Designing an antibody against a Microcystis Hfq-related protein

A tyrosine stood out at this site, set in a loop between a histidine and an aspartate. It belonged to our target, an Hfq-related domain-containing protein from Microcystis.

The target sequence: MSQFDPGLPSIKQVQSYIQEKREVEIKLSTDDLLVGRILWQDVNCLYLVDHYDKPTLIWQQSLVYLRPKA

The starting antibody Fv: VH: QVQLQQSGPRLVRPSQTLSLTCAISGDSVDSSGYSWSWIRQSPSRGLEWLGRTFYLPLWSNDYAVSVKSRITVNPDTSRNQFTLQLNSVTPEDTALYYCARSRLFGPGRYFAYWGQGTLVTVSS VL: QSALTQPASVSGSPGQSITISCTGTSSDKVPIDIVSWYQQHPDKAPKVLLYDVSKRPSGVSSRFSGSKSGNTASLTISGLQAEDQADYHCSSRLRSFQDVFGGGTKLTVL

Every structure and outcome here came from computation, with no affinity ever measured. I'll prefix the binder's heavy- and light-chain residues with H: and L:, and leave the target's bare. Numbering is sequential along each chain. A script made each candidate from the best design so far, the baseline.

1. We began with N to H at position H:61 and F to Y at position H:105. The call was that predicted binding went down. H:N61 had hydrogen-bonded to K21 through its backbone, and H:F105 had rested against D53, K54 and P55. The candidate could not be placed reliably, leaving the cause unclear, and the starting design stayed.

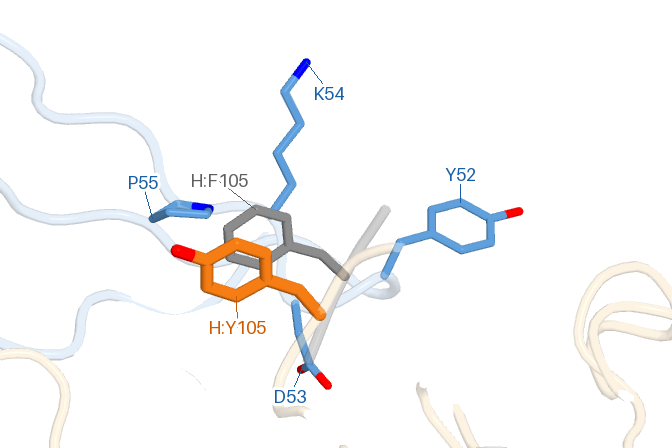
F to Y at position H:105, with the old side chain gray, the new one orange, and target residues Y52, D53, K54 and P55 blue. Only one of the repeated predictions is pictured each time, with dashes for its possible hydrogen bonds; some don't hold up in repeat predictions, and the text doesn't count them.

2. With P to M at position H:57, R to Y at H:109 and R to L at L:93, expected binding was weaker than the baseline's. The original residues had touched W40, Y52 and D53, respectively. No dependable pose emerged, but leucine could not have kept the salt bridge from L:R93 to D53, a plausible cost.

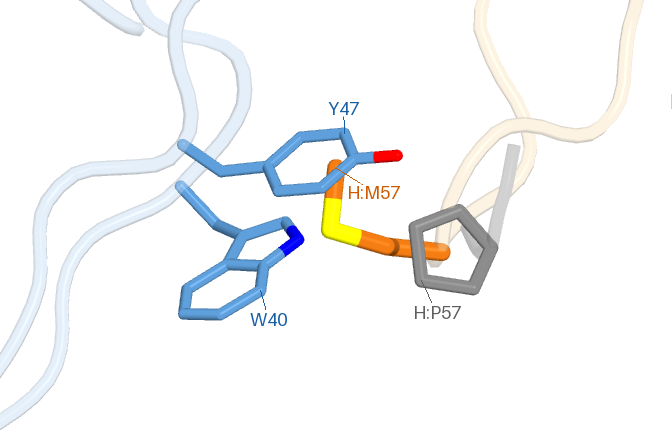
P to M at position H:57, overlaid on the earlier pose, with W40 and Y47.

3. What F to W at position L:97 did to predicted binding was weaken it. The phenylalanine had lain against R37, D50 and H51. The larger ring's placement was uncertain, so contacts offered no explanation.

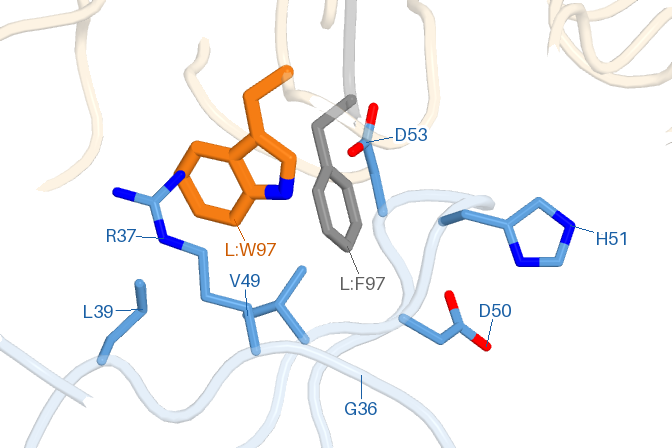
F to W at position L:97, with target residues including R37, D50 and H51.

4. Checked in silico, F to L at position H:54 with I to F at L:34 looked like a downgrade. H:F54 had grazed R37 and L39, while L:I34 had leaned on Y52. Without a trustworthy structure, neither the lost ring nor the added one could be blamed.

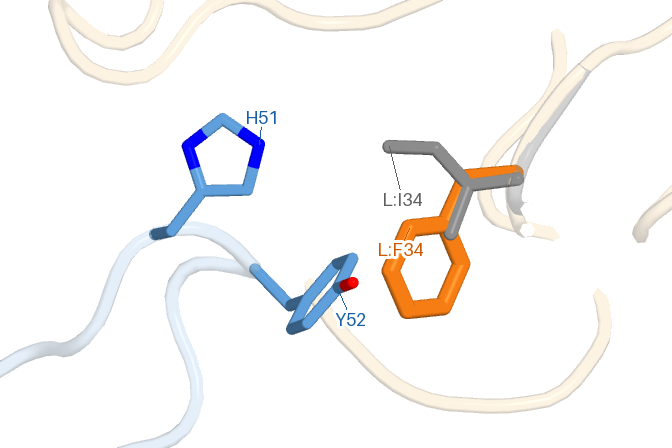
I to F at position L:34, overlaid on the earlier pose, with H51 and Y52.

5. For L to F at position H:56, R to T at L:93 and R to K at L:95, the computed call was binding down. H:L56 had touched Y47, and L:R95 had brushed E23 and H51. The new arrangement was unresolved, though threonine lacked the charge that had paired L:R93 with D53.

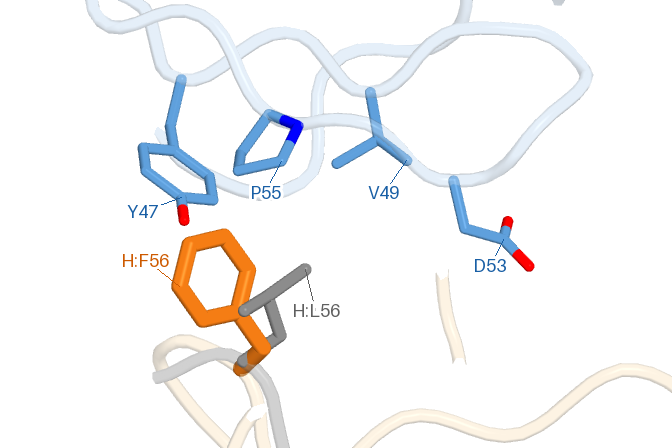
L to F at position H:56, overlaid on the earlier pose, with Y47, V49, D53 and P55.

6. With I to V at position L:34, R to K at L:95 and F to Y at L:97, expected binding was about level with the baseline's. The shorter valine let go of Y52, while the lysine settled against H51 and the tyrosine hydrogen-bonded to E23 and the R37 backbone. Gains and losses may have cancelled, and nothing was carried forward.

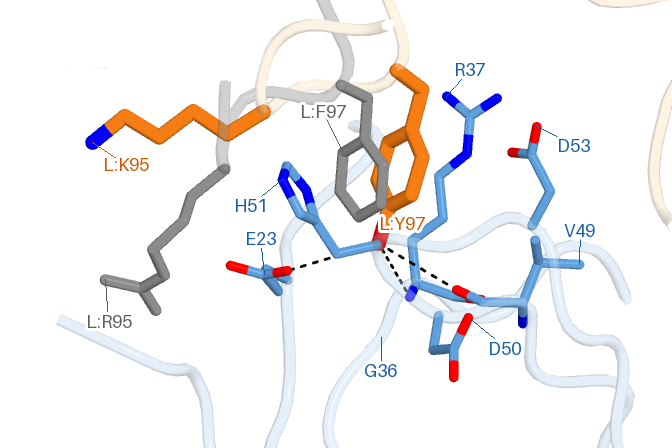
F to Y at position L:97 and R to K at L:95, with target residues including E23, R37 and H51.

7. What L to F at position H:104 and P to L at L:31 did to modelled binding was strengthen it. Both old residues had only skimmed the target. Now H:F104 lay against V49 and D53, L:L31 covered H51 and Y52, and the backbone of L:R95 hydrogen-bonded to H51. Larger nonpolar side chains probably filled gaps, though neither was tested alone. Both entered the baseline.

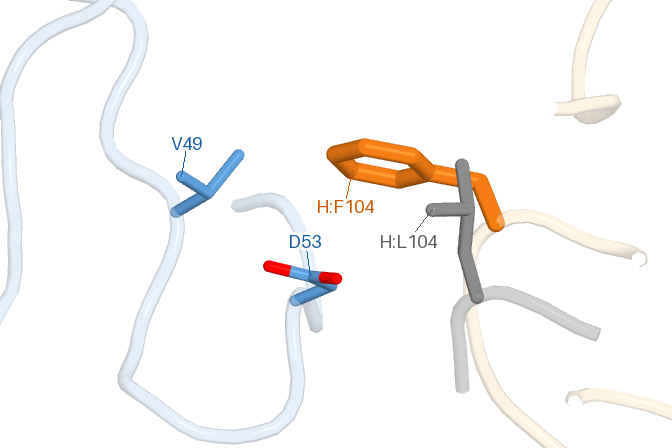
L to F at position H:104, with V49 and D53.

8. In silico, L to K at position L:31 with D to N at L:33 looked like a step down. The lysine bonded to the H51 backbone and formed a salt bridge with D53, but gave up leucine's contact with Y52. L:33 grazed Y52 either way. Perhaps the new polar bonds could not repay the lost packing and the cost of pulling water off a charge.

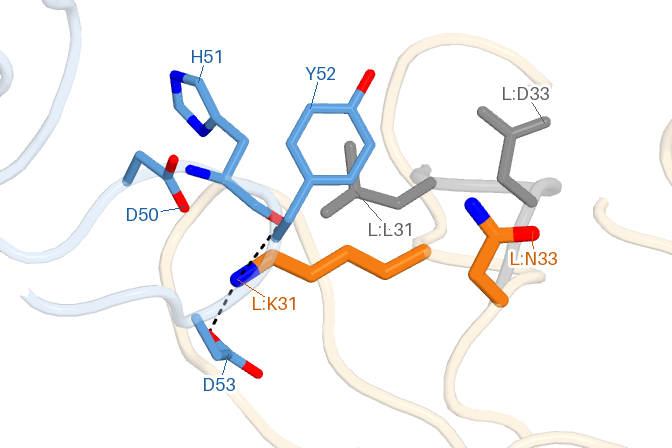
L to K at position L:31 and D to N at L:33, with D50, H51, Y52 and D53.

9. F to W at position L:97 returned on the current baseline, and the call was predicted binding up. Tryptophan kept the contacts with G36, R37 and H51, reached E23, and hydrogen-bonded to the D50 backbone, which phenylalanine's ring cannot do. It was carried forward. The same mutation had hurt in candidate 3, so its value apparently depended on H:F104, L:L31 or both.

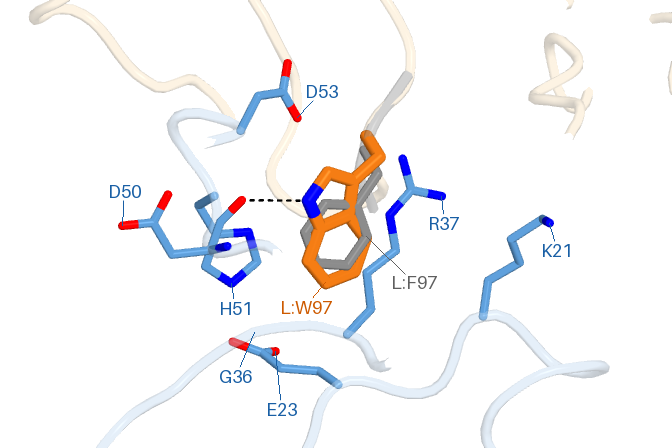
F to W at position L:97, with target residues including E23, G36, R37, D50 and H51.

10. For L to D at position L:31, expected binding was weaker than the baseline's. Leucine had sat against H51; aspartate instead touched and hydrogen-bonded to Y52, while L:D33 lost its own bond to that tyrosine. This single mutation suggested that nonpolar cover suited the spot better than a second acid.

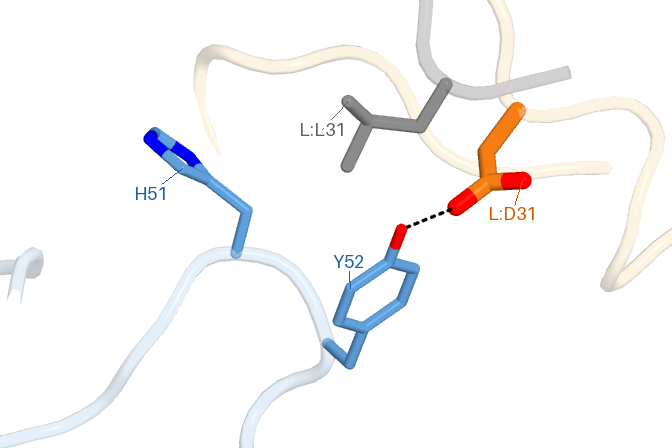
L to D at position L:31, with H51 and Y52.

11. The predicted effect of G to S at position H:106 and I to G at L:34 was to weaken binding. The serine brushed D53, where glycine had made no lasting contact. Removing the L:34 side chain took away a support for Y52, a possible cause, although H:L56 and H:P57 also lost hold of W40.

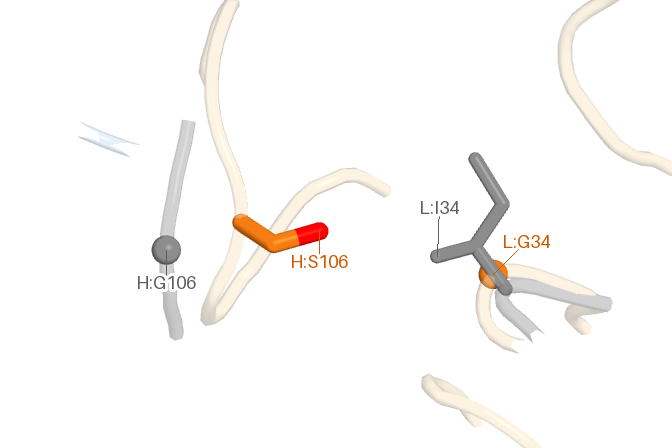
I to G at position L:34 and G to S at H:106, with the old binder overlaid on the new pose.

12. Checked computationally, L to K at position H:56, R to N at L:95 and W to Y at L:97 looked like a major downgrade. The baseline had offered a backbone bond from H:L56 to W40, a salt bridge from L:R95 to E23, and the tryptophan's broad footprint. No reliable pose showed which had survived.

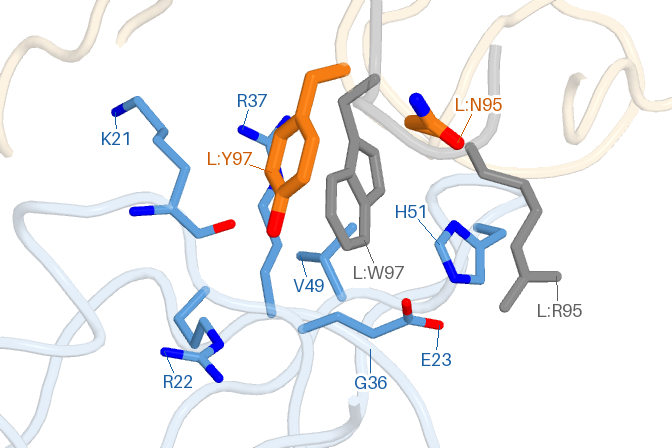
W to Y at position L:97 and R to N at L:95, overlaid on the earlier pose, with target residues including E23, R37 and H51.

13. For S to N at position H:60, R to L at L:93 and W to F at L:97, the call was predicted binding sharply down. H:60 merely shifted a glancing contact from K21 to L39. Leucine touched H51 but forfeited the D53 salt bridge, and phenylalanine kept tryptophan's packing partners without its bond to D50. Those polar losses probably mattered.

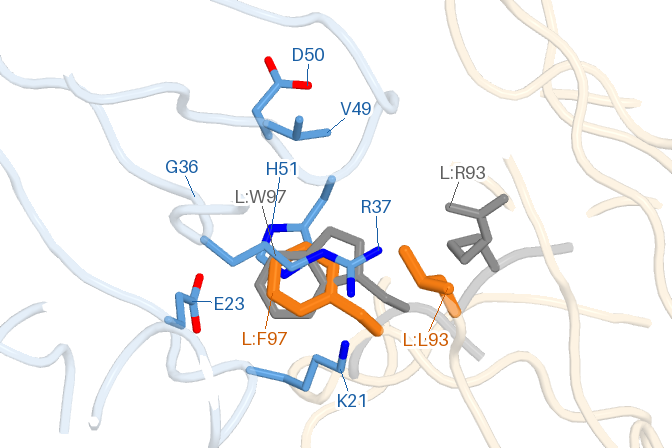
W to F at position L:97 and R to L at L:93, with target residues including R37, D50 and H51.

14. With F to P at position H:105, G to S at H:106 and L to A at L:94, expected binding was stronger than the baseline's. Proline kept P55 and traded D53 and K54 for V49. H:106, previously unengaged, formed a backbone-to-backbone hydrogen bond with D53, while L:94 stayed off the target. Serine had made no such bond in candidate 11, so the rigid proline may have shaped the loop for it. All three mutations were kept.

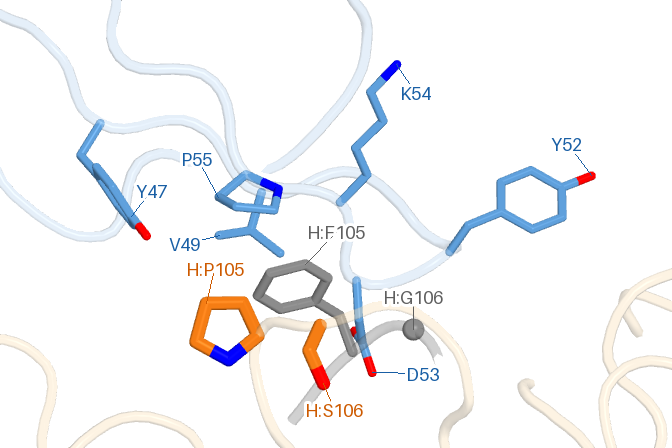
F to P at position H:105 and G to S at H:106, with target residues including V49, D53 and P55.

15. What F to T at position H:111, I to G at L:34 and P to A at L:57 did to predicted binding was weaken it greatly. Of these, only L:I34 had steadily touched the target, at Y52. That contact vanished, as did those of L:L31 with Y52 and H:F104 with L39 and V49. The other mutations might have disturbed the loops indirectly.

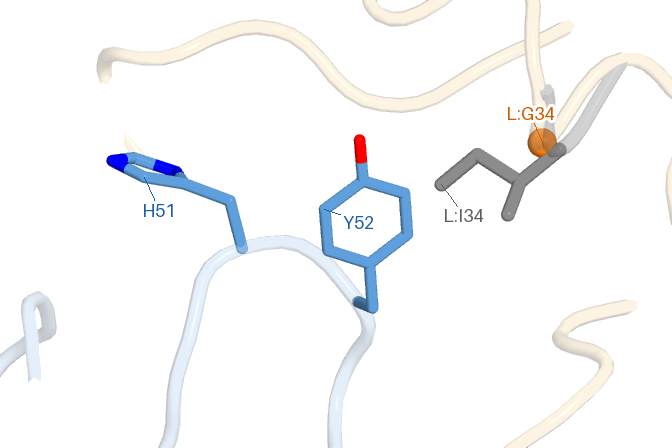
I to G at position L:34, with H51 and Y52.

16. In silico, N to Q at position H:61, R to K at H:109 and L to D at L:31 looked like a large setback. The backbone bond from H:61 to K21 survived. Lysine, despite its charge, lost arginine's salt bridge to D53, perhaps through shorter reach, and aspartate kept Y52 but dropped leucine's contact with H51.

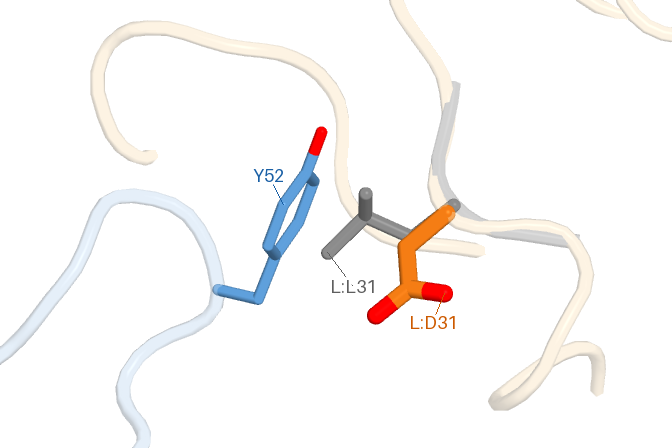
L to D at position L:31, with Y52 and the old binder overlaid on the new pose.

17. For F to K at position H:104, L to Y at L:31 and R to L at L:93, the computed call was binding far down. Lysine gained a salt bridge to D53 but left nonpolar L39 and V49 and approached the like-charged R37. Tyrosine exchanged Y52 for a bond to E23, and leucine lost arginine's bonds to H51 and D53. Any of these could have contributed.

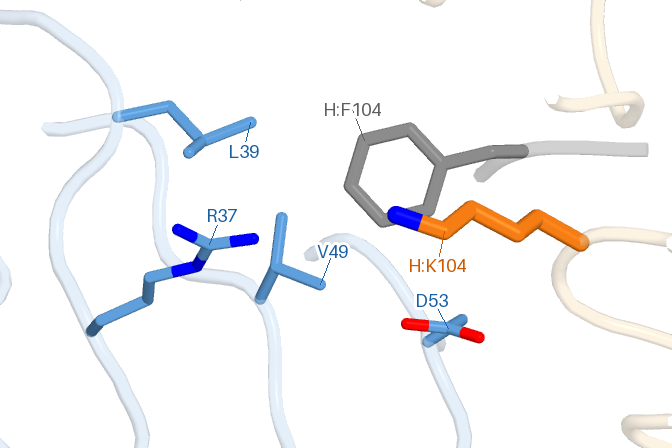
F to K at position H:104, with R37, L39, V49 and D53.

18. With S to E at position H:32 and I to G at L:34, expected binding was weaker than the baseline's. H:32 had no stable contact before or after. Glycine again abandoned Y52, and H:F104 and L:L31 lost packing too. Every candidate with this glycine had fared worse, which implicated it without isolating it.

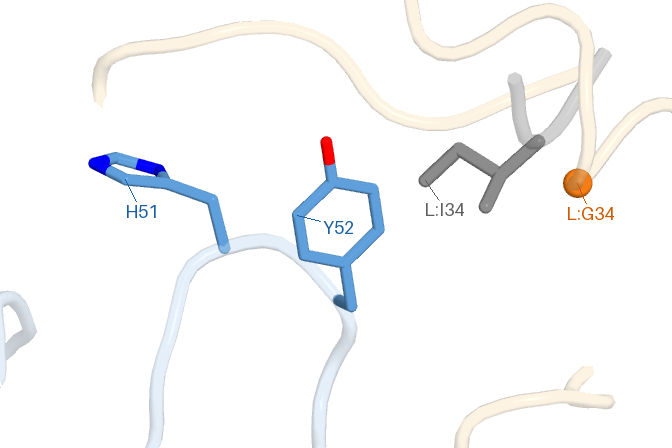
I to G at position L:34, with H51 and Y52.

The best design was candidate 14, which also carried the mutations from 7 and 9. It was predicted to bind far better than the start, with moderate confidence in its modelled interface.

Its sequence: VH: QVQLQQSGPRLVRPSQTLSLTCAISGDSVDSSGYSWSWIRQSPSRGLEWLGRTFYLPLWSNDYAVSVKSRITVNPDTSRNQFTLQLNSVTPEDTALYYCARSRFPSPGRYFAYWGQGTLVTVSS VL: QSALTQPASVSGSPGQSITISCTGTSSDKVLIDIVSWYQQHPDKAPKVLLYDVSKRPSGVSSRFSGSKSGNTASLTISGLQAEDQADYHCSSRARSWQDVFGGGTKLTVL

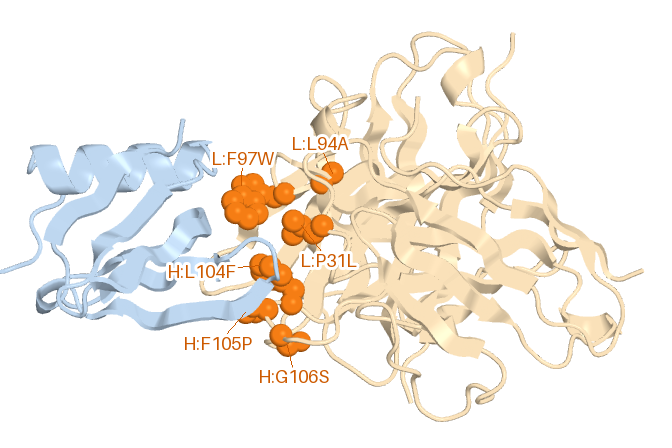
The final complex, with the target pale blue, the binder pale orange, and side chains changed from the start as orange spheres.

So what did this target want? The predictions favored nonpolar cover for H51 and Y52, from leucine at L:31 and isoleucine at L:34, and arginines at L:93 and H:109 to pair with D53. Over L39, V49 and P55, they favored phenylalanine at H:104 and proline at H:105, with serine at H:106 meeting the D53 backbone. Tryptophan suited L:97, but only once H:F104 and L:L31 were present. H:L56 and H:P57 covered Y47 and W40, and H:D62 paired with R37.

The predictions argued against a charge at L:31 and, less directly because the mutations came in groups, against glycine at L:34, lysine at H:104, or replacing either arginine beside D53.